# A nanobody against bacterial shikimate kinase

The starting design is a 125-residue nanobody (VHH) that lays its CDR3 along an exposed strand edge of bacterial shikimate kinase. The structures and binding effects described here may be plausible, but they are computed and have not been measured.

Target sequence: MFIPRRKIILTGYRATGKTLVGLLLAEHLNLDFIDMDEMLEARAGQTIRQLVAQQGWGQFRLLERDLLAEMICRKDVVISTGGGAILHQEIWNLLQQTGLTVWLTADIDTICRRLAEDAKSADKRPSLTEADIYLEVAKVLAEREPLYEKGSHLTVDTSNNTAGEIVHLIKLALGDDEFLRTVEASLPKDPIFC

Starting design: QVQLVESGGGVVQTGDSLMLSCTVSGHIDSPLYMGWFRQTPRKQREFVAAIRVSDGRTIYGNSVKGRFTVSRDNAKNMVYLRMNSLKPEDTAVYFCAVISLPRRRPGYSISIDYWGQGTQVTVSS

Here is the predicted structure of the unmutated complex.
Amino acid sequence: MFIPRRKIILTGYRATGKTLVGLLLAEHLNLDFIDMDEMLEARAGQTIRQLVAQQGWGQFRLLERDLLAEMICRKDVVISTGGGAILHQEIWNLLQQTGLTVWLTADIDTICRRLAEDAKSADKRPSLTEADIYLEVAKVLAEREPLYEKGSHLTVDTSNNTAGEIVHLIKLALGDDEFLRTVEASLPKDPIFC
Amino acid sequence: QVQLVESGGGVVQTGDSLMLSCTVSGHIDSPLYMGWFRQTPRKQREFVAAIRVSDGRTIYGNSVKGRFTVSRDNAKNMVYLRMNSLKPEDTAVYFCAVISLPRRRPGYSISIDYWGQGTQVTVSS
Repeated sequence: MFIPRRKIILTGYRATGKTLVGLLLAEHLNLDFIDMDEMLEARAGQTIRQLVAQQGWGQFRLLERDLLAEMICRKDVVISTGGGAILHQEIWNLLQQTGLTVWLTADIDTICRRLAEDAKSADKRPSLTEADIYLEVAKVLAEREPLYEKGSHLTVDTSNNTAGEIVHLIKLALGDDEFLRTVEASLPKDPIFC
Repeated sequence: QVQLVESGGGVVQTGDSLMLSCTVSGHIDSPLYMGWFRQTPRKQREFVAAIRVSDGRTIYGNSVKGRFTVSRDNAKNMVYLRMNSLKPEDTAVYFCAVISLPRRRPGYSISIDYWGQGTQVTVSS
């Protein structure tokens, strides 16, 4: 299986399945797996929710940006990025030149249902009421979707497919000569200096 | 309207061969792959095989590689899955699917656009 630069970066809003798809994809492709939110929490010694409550969103975004910059030089890896990592556009543009970027999307109802079902995920982030959650998701998606689209080579809707199916859809795209040519043409011939 | 109808399922013994067929009716705009997936009650649905519409290149899941063959008859609008050396773990409902990879600007999108209703294959030990 040919994998562009042997590196895949997953982007998309929370609850679109980036962690589970990323883990399974790394296993199928024999690549390492990095979850950026988990790595950030491990380094901070606290959850993202705790960090934001104590130090604010601004401090979280700075740490997120710095960690995203570290991903530029990682190799042989599948990276699950947080939903806000796309906001760091200058760094994202460099990262997108280092491998295949995949946007995992889902419809708003699916996202809201998954958020309601994942009580542990809700405990790690500032909480909102159910009505406020829907409005927040809708607002954030409207703002971020153009960035996710511009920042990815491949889009996969996760609303109606299992993680295993999504992994195989990505693998089928990797078997397409025209898709691979287009992705490879968008990548610099020389590696980014590290 | 697009319909995919699987046939050829049944009860067979370990080591037997079986051929599944998928009849495709209706207009499908620029499909990339025709594929097969399978589902057991206790596992997530898994990929079995796919054939690229443009040139007939085939892709197989690891568990079926070397035993199964996917093929296509364009004149009949049919996709086939020949299953040889069947094992009890091949017992599942088998689904035909249409997969597309349309170019977007920027990038591409990949999706399963259509599913069949499935056909049961049961392999006895």

Numbering runs sequentially along each chain and follows no antibody scheme. The backbones of binder Tyr108 and Ile110 pair with the target strand at His153 and Thr155. The Ile110 side chain sits among target Leu154, Val156, Leu169, Leu172 and Ala173, and binder Ile99 and Ile112 cover more of this hydrophobic patch. Framework residues gather around target Glu165, while CDR2 arginines reach target Asp176 and Asp177.

Each step mutates the parent sequence, meaning the best design up to that point, and is compared with it.

## Step 1: P102R and P106Y

The predicted affinity of the P102R/P106Y variant, set against the starting design, comes out ahead. In CDR3, Pro106 touches only target Glu149, whereas the larger Tyr106 lies against both Glu149 and Lys150. An aromatic ring can cover the aliphatic stems of such charged residues, which may explain the gain. Position 102 has no lasting target contact before or after, though removing its proline could change the loop's flexibility, so the credit cannot be assigned. Both mutations are carried forward.

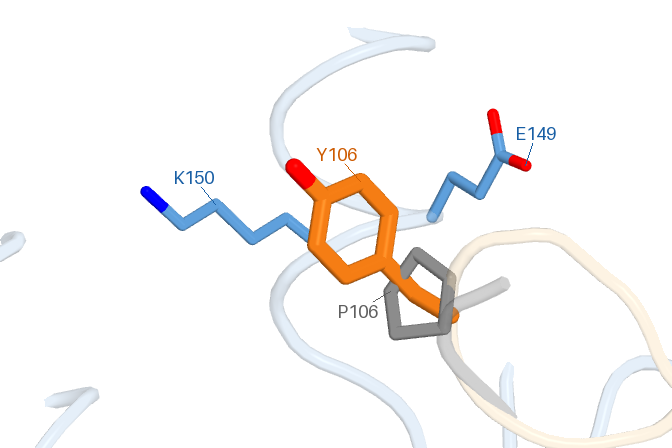
P106Y beside target Glu149 and Lys150, with the old side chain gray, the new one orange and target residues blue. Dashes in these pictures mark polar contacts in a single prediction; the description keeps to bonds found in a majority of the models.

## Step 2: G56D and S109E

By the model's reckoning, the G56D/S109E variant is a stronger binder than the parent sequence. Ser109 in CDR3 only grazes target Leu154 and Thr155, while the longer Glu109 rests against Thr155 and may support the strand pairing. Position 56 in CDR2 stays clear of the target as either glycine or aspartate, and binder Arg52 loses a salt bridge to target Asp177. Either mutation could be responsible for the gain, and both join the parent sequence.

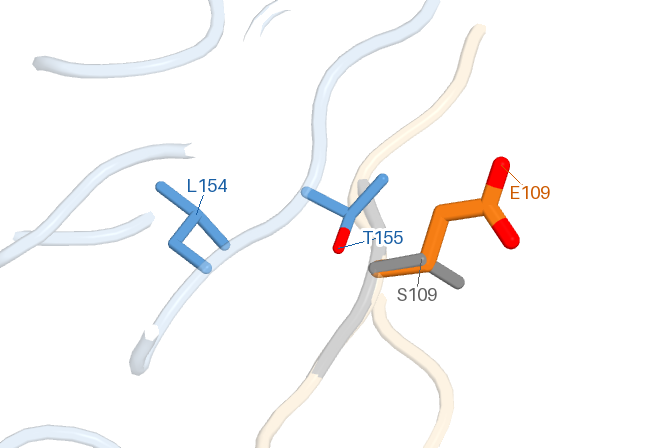
S109E with target Leu154 and Thr155.

## Step 3: L101V and Y108K

The L101V/Y108K variant is expected to bind about as tightly as the parent sequence. Shortening Leu101 to valine leaves this CDR3 position only brushing target Asp176. Lys108 keeps the tyrosine's backbone hydrogen bonds and its contact with target Phe179, but exchanges contact with Thr182 for a salt bridge to Glu178. Gains and losses may cancel, and neither mutation is kept.

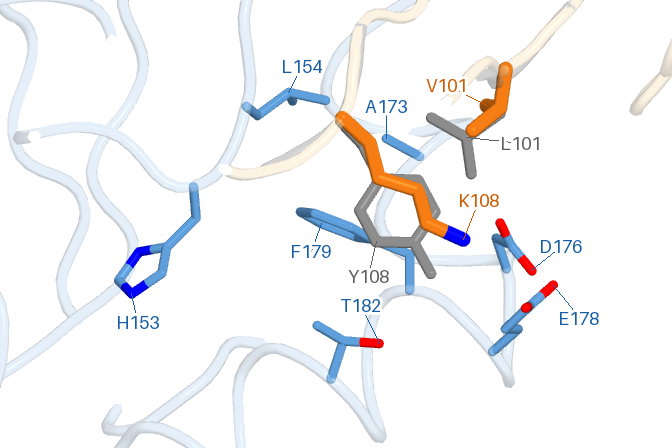
L101V and Y108K near target Asp176, Glu178, Phe179 and Thr182.

## Step 4: R57K and I99F

Under R57K and I99F, predicted binding is far worse. Position 57 in CDR2 skims target Gly175 with either side chain, and Phe99 in CDR3 meets Leu169 and Leu172 just as the isoleucine does. The contacts therefore do not explain the drop, although a rigid ring may be too bulky for this spot. The parent sequence stands.

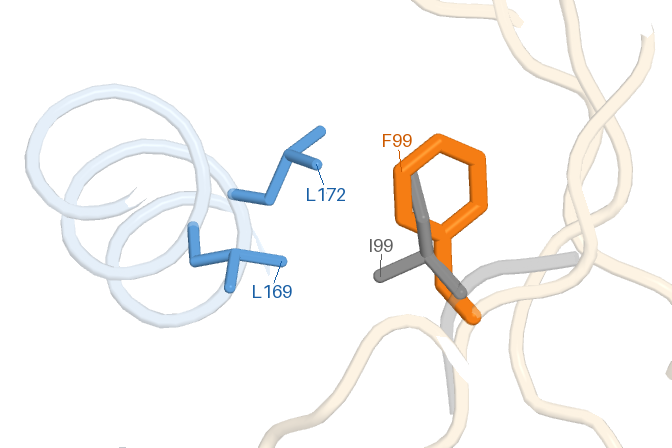
I99F against target Leu169 and Leu172.

## Step 5: L101N

Set against the parent sequence, the computed affinity of the L101N variant comes out ahead. Leu101 presses a hydrocarbon side chain against the charged target Asp176. Asparagine is similar in size but donates a hydrogen bond to that residue, which probably makes it the better partner. Binder Tyr108 also gains a hydrogen bond to target Glu178. This mutation is made alone, so the gain is its own, and it is carried forward.

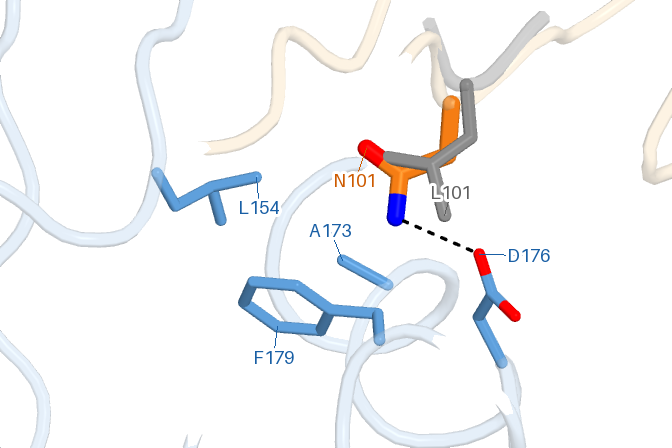
L101N with target Leu154, Ala173, Asp176 and Phe179.

## Step 6: Y106P and I112L

The model rates the Y106P/I112L variant a much weaker binder than the parent sequence. Restoring proline at 106 removes the tyrosine's contacts with target Glu149 and Lys150. Leu112 in CDR3 retains the isoleucine's contact with Leu169, adds Glu165 and forms a backbone hydrogen bond to Asn161. However, the whole binder shifts, and framework Arg45 loses its hydrogen bonds to target Asn160 and Thr162. New salt bridges elsewhere apparently do not compensate, and both mutations are dropped.

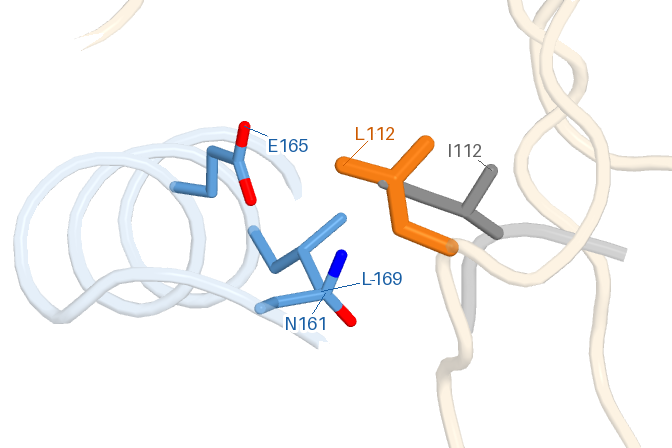
I112L with target Asn161, Glu165 and Leu169.

## Step 7: N101L and Y106R

The N101L/Y106R variant is expected to bind less tightly than the parent sequence. Leu101 touches target Asp176 and Phe179 but cannot form the asparagine's hydrogen bond. Arg106 keeps contact with target Lys150, a like charge, and loses Glu149. Since N101L undoes the gain of step 5, it could account for the decline without any harm from the arginine. Neither is retained.

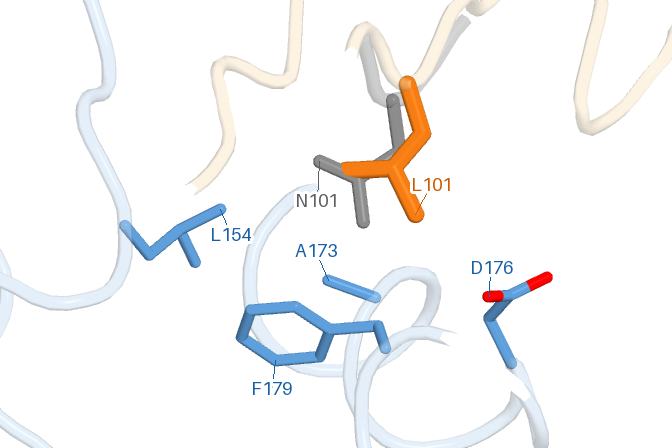
N101L near target Asp176 and Phe179.

## Step 8: N101L and Y106P

With N101L and Y106P, modelled binding is worse. Leucine again replaces the hydrogen bond to target Asp176 with nonpolar contact, and Pro106 reaches Glu149 but not Lys150. The parent sequence is unchanged. The loss is milder than in step 6, which also contains Y106P, hinting that I112L contributes to that larger drop.

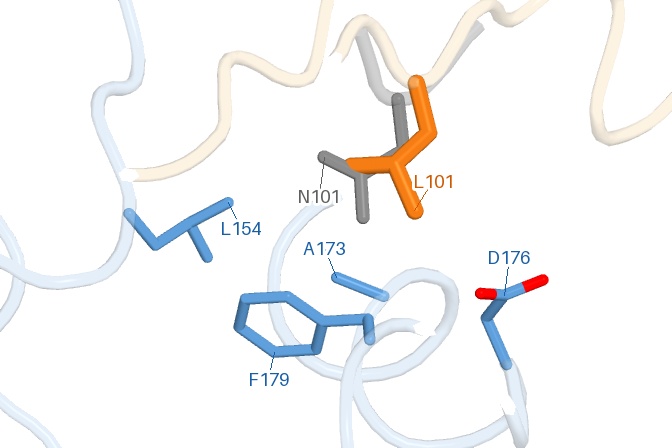
N101L among target Leu154, Ala173, Asp176 and Phe179.

## Step 9: N101T and G107R

The predicted affinity of the N101T/G107R variant falls far behind that of the parent sequence. Thr101 is polar but makes no lasting target contact, perhaps because it is too short to reach Asp176. Gly107 in CDR3 lightly touches target Ser152 and His153. Arginine in its place lies against target Trp103, forms a salt bridge with Glu149 and hydrogen bonds to Thr155. Meanwhile binder Tyr106 loses Glu149 and Lys150, suggesting that the arginine displaces its neighbor. Both mutations are discarded.

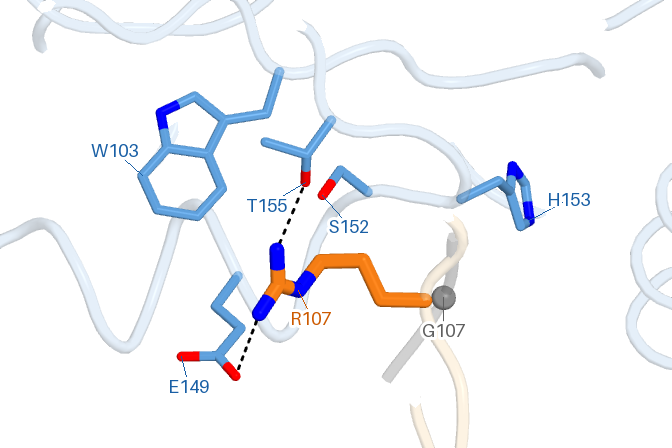
G107R with target Trp103, Glu149, Ser152, His153 and Thr155.

## Step 10: I110T

By the model's reckoning, the I110T variant is a far weaker binder than the parent sequence. Thr110 preserves the backbone pairing with target Thr155 and still touches Leu169, but loses Leu154, Val156, Leu172 and Ala173. The smaller side chain probably underfills this hydrophobic pocket while bringing a hydroxyl into nonpolar surroundings. Ile110 stays.

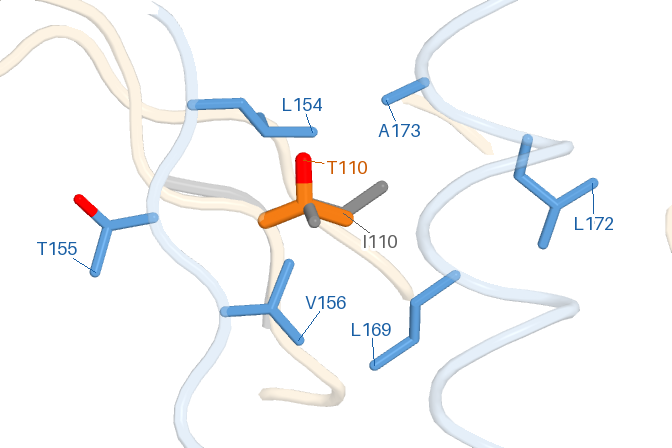
I110T among target Leu154, Val156, Leu169, Leu172 and Ala173.

## Step 11: I110V

The I110V variant is predicted to bind about as tightly as the parent sequence. Valine keeps the backbone pairing and the isoleucine's pocket contacts except for target Leu172. It has nearly the same shape as threonine, so the contrast with step 10 suggests that polarity matters more here than a slight loss of size. With no gain, the mutation is not adopted.

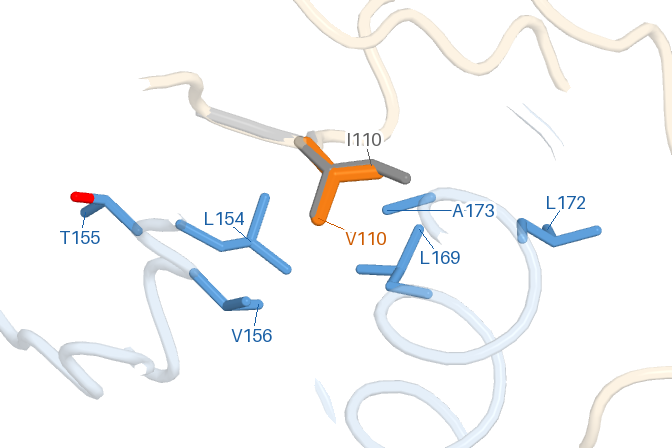
I110V among target Leu154, Val156, Leu169, Leu172 and Ala173.

## Step 12: Y106L and E109P

Under Y106L and E109P, computed binding is much worse. Leu106 keeps target Glu149 but trades Lys150 for Glu145 and Pro146. Pro109 touches target Thr105 and Asp157 as well as Thr155. The binder settles differently, with framework Phe37 and Gln44 losing target Glu165 and Thr162. Proline restricts the backbone and lacks an amide hydrogen, so it may distort the strand between binder residues 108 and 110, though Y106L could also contribute. Neither is kept.

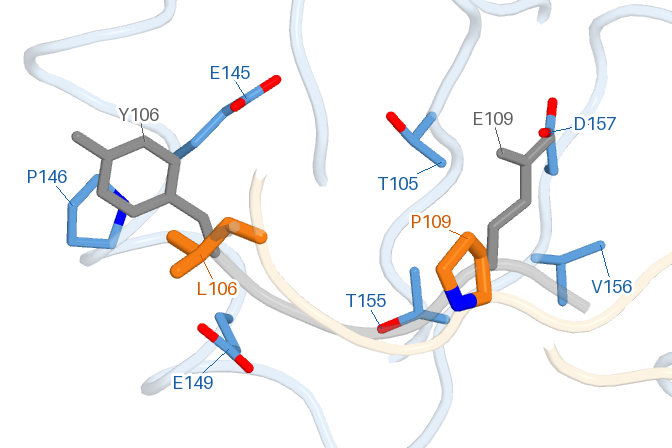
Y106L and E109P near target Thr105, Glu145, Pro146, Glu149, Thr155 and Asp157, with the old binder laid onto the new pose.

## Step 13: R52Y and E109P

In predicted affinity, the R52Y/E109P variant comes out far behind the parent sequence. Arg52 in CDR2 hydrogen bonds to the backbone of target Gly175 and forms a salt bridge with Asp177. Tyr52 instead bonds to the Leu172 backbone and lies along Leu172, Gly175 and Asp176, giving up the charge pairing. Pro109 retains only a faint contact with Thr155. A second large loss with E109P casts suspicion on the proline, although it is never tested alone. Both mutations are set aside.

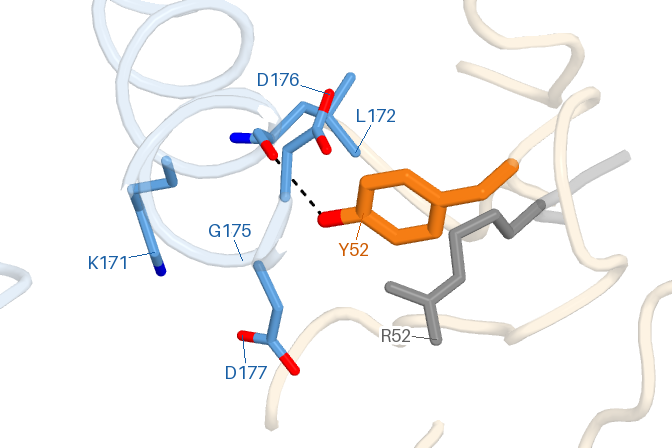
R52Y with target Leu172, Gly175, Asp176 and Asp177.

## Step 14: I110Q

The model makes the I110Q variant a much weaker binder than the parent sequence. The backbone pairing with target Thr155 survives, but of the pocket residues only Leu154 remains in contact. Glutamine has ample length, so its polar amide is the likely problem, in line with the threonine and valine results. The parent sequence keeps Ile110.

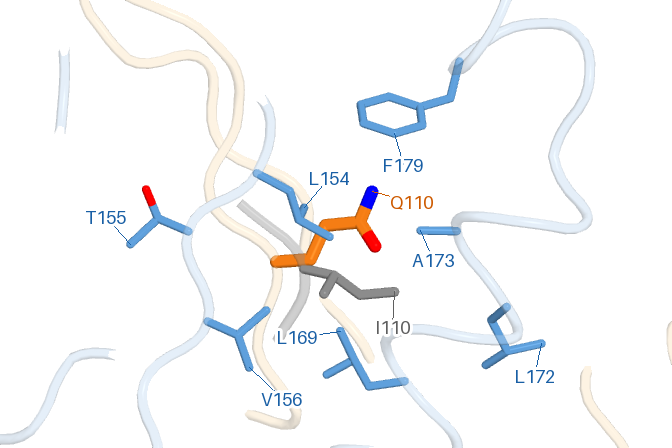
I110Q with target Leu154, Val156, Leu169, Leu172 and Ala173.

## Step 15: R103Q and Y106F

The R103Q/Y106F variant is expected to bind less tightly than the parent sequence. Binder Arg103 in CDR3 only grazes target Thr182, and glutamine loses even that. Phe106 meets Glu149 and Lys150 as tyrosine does, while binder Tyr108 loses its contacts with Glu178 and Thr182. Removing the tyrosine hydroxyl or a positive charge near this acidic surface could matter, but the contacts do not settle which. Neither mutation is carried forward.

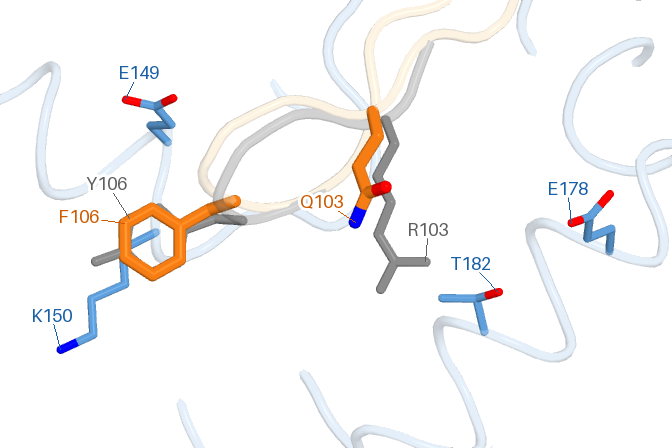
Y106F and R103Q with target Glu149, Lys150, Glu178 and Thr182.

## Step 16: G107A

Under G107A, predicted binding is worse. Alanine makes firmer contact with target His153 than glycine does, but binder Tyr108 loses its hydrogen bond to Glu178 and Glu109 loses contact with Thr155. Even a methyl group may crowd the loop or restrict a backbone shape that glycine allows, which also fits the arginine result in step 9. Gly107 stays.

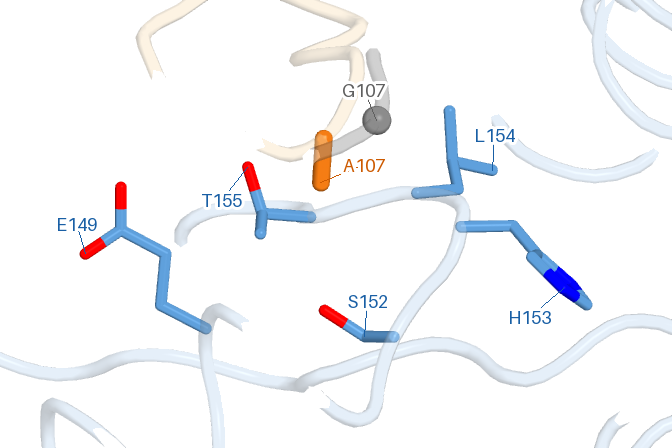
G107A with target Ser152, His153, Leu154 and Thr155.

## The final design

The best design is the one from step 5, carrying G56D, L101N, P102R, P106Y and S109E. It is predicted to bind far better than the starting design, and its interface is modelled with confidence.

Final design: QVQLVESGGGVVQTGDSLMLSCTVSGHIDSPLYMGWFRQTPRKQREFVAAIRVSDDRTIYGNSVKGRFTVSRDNAKNMVYLRMNSLKPEDTAVYFCAVISNRRRRYGYEISIDYWGQGTQVTVSS

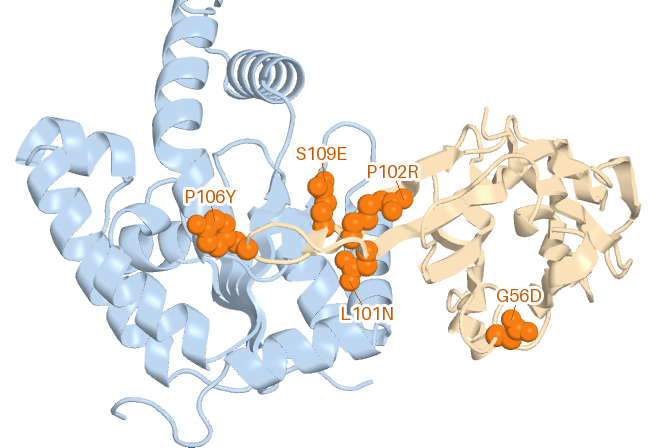
The whole final complex, with the target pale blue, the binder pale orange and the side chains that differ from the start as orange spheres.

## What this target wants from a binder

The predictions favor a CDR3 strand that pairs with target His153 and Thr155 and places a branched, nonpolar side chain in the pocket beside Leu154, Val156 and Leu169. At binder position 110, isoleucine or valine serves, while threonine and glutamine are costly. Single mutations also support Asn101, which hydrogen bonds to target Asp176, over leucine, and glycine over alanine at 107.

Paired mutations give less certain support to Tyr106 against target Glu149 and Lys150, Glu109 against Thr155, Arg52 toward Asp177, and isoleucines at 99 and 112 over Leu169. Binder position 108 contributes backbone pairing with either tyrosine or lysine. Framework Phe37, Gln44 and Arg45 hold the region around target Thr162 and Glu165 in the final model, but are never varied.

The predictions argue against polar groups at 110, added bulk at 107 and, more tentatively, proline at 109 or phenylalanine at 99. New salt bridges are no guarantee of improvement, since they also appear in variants that disturb the existing fit and are predicted to bind much worse.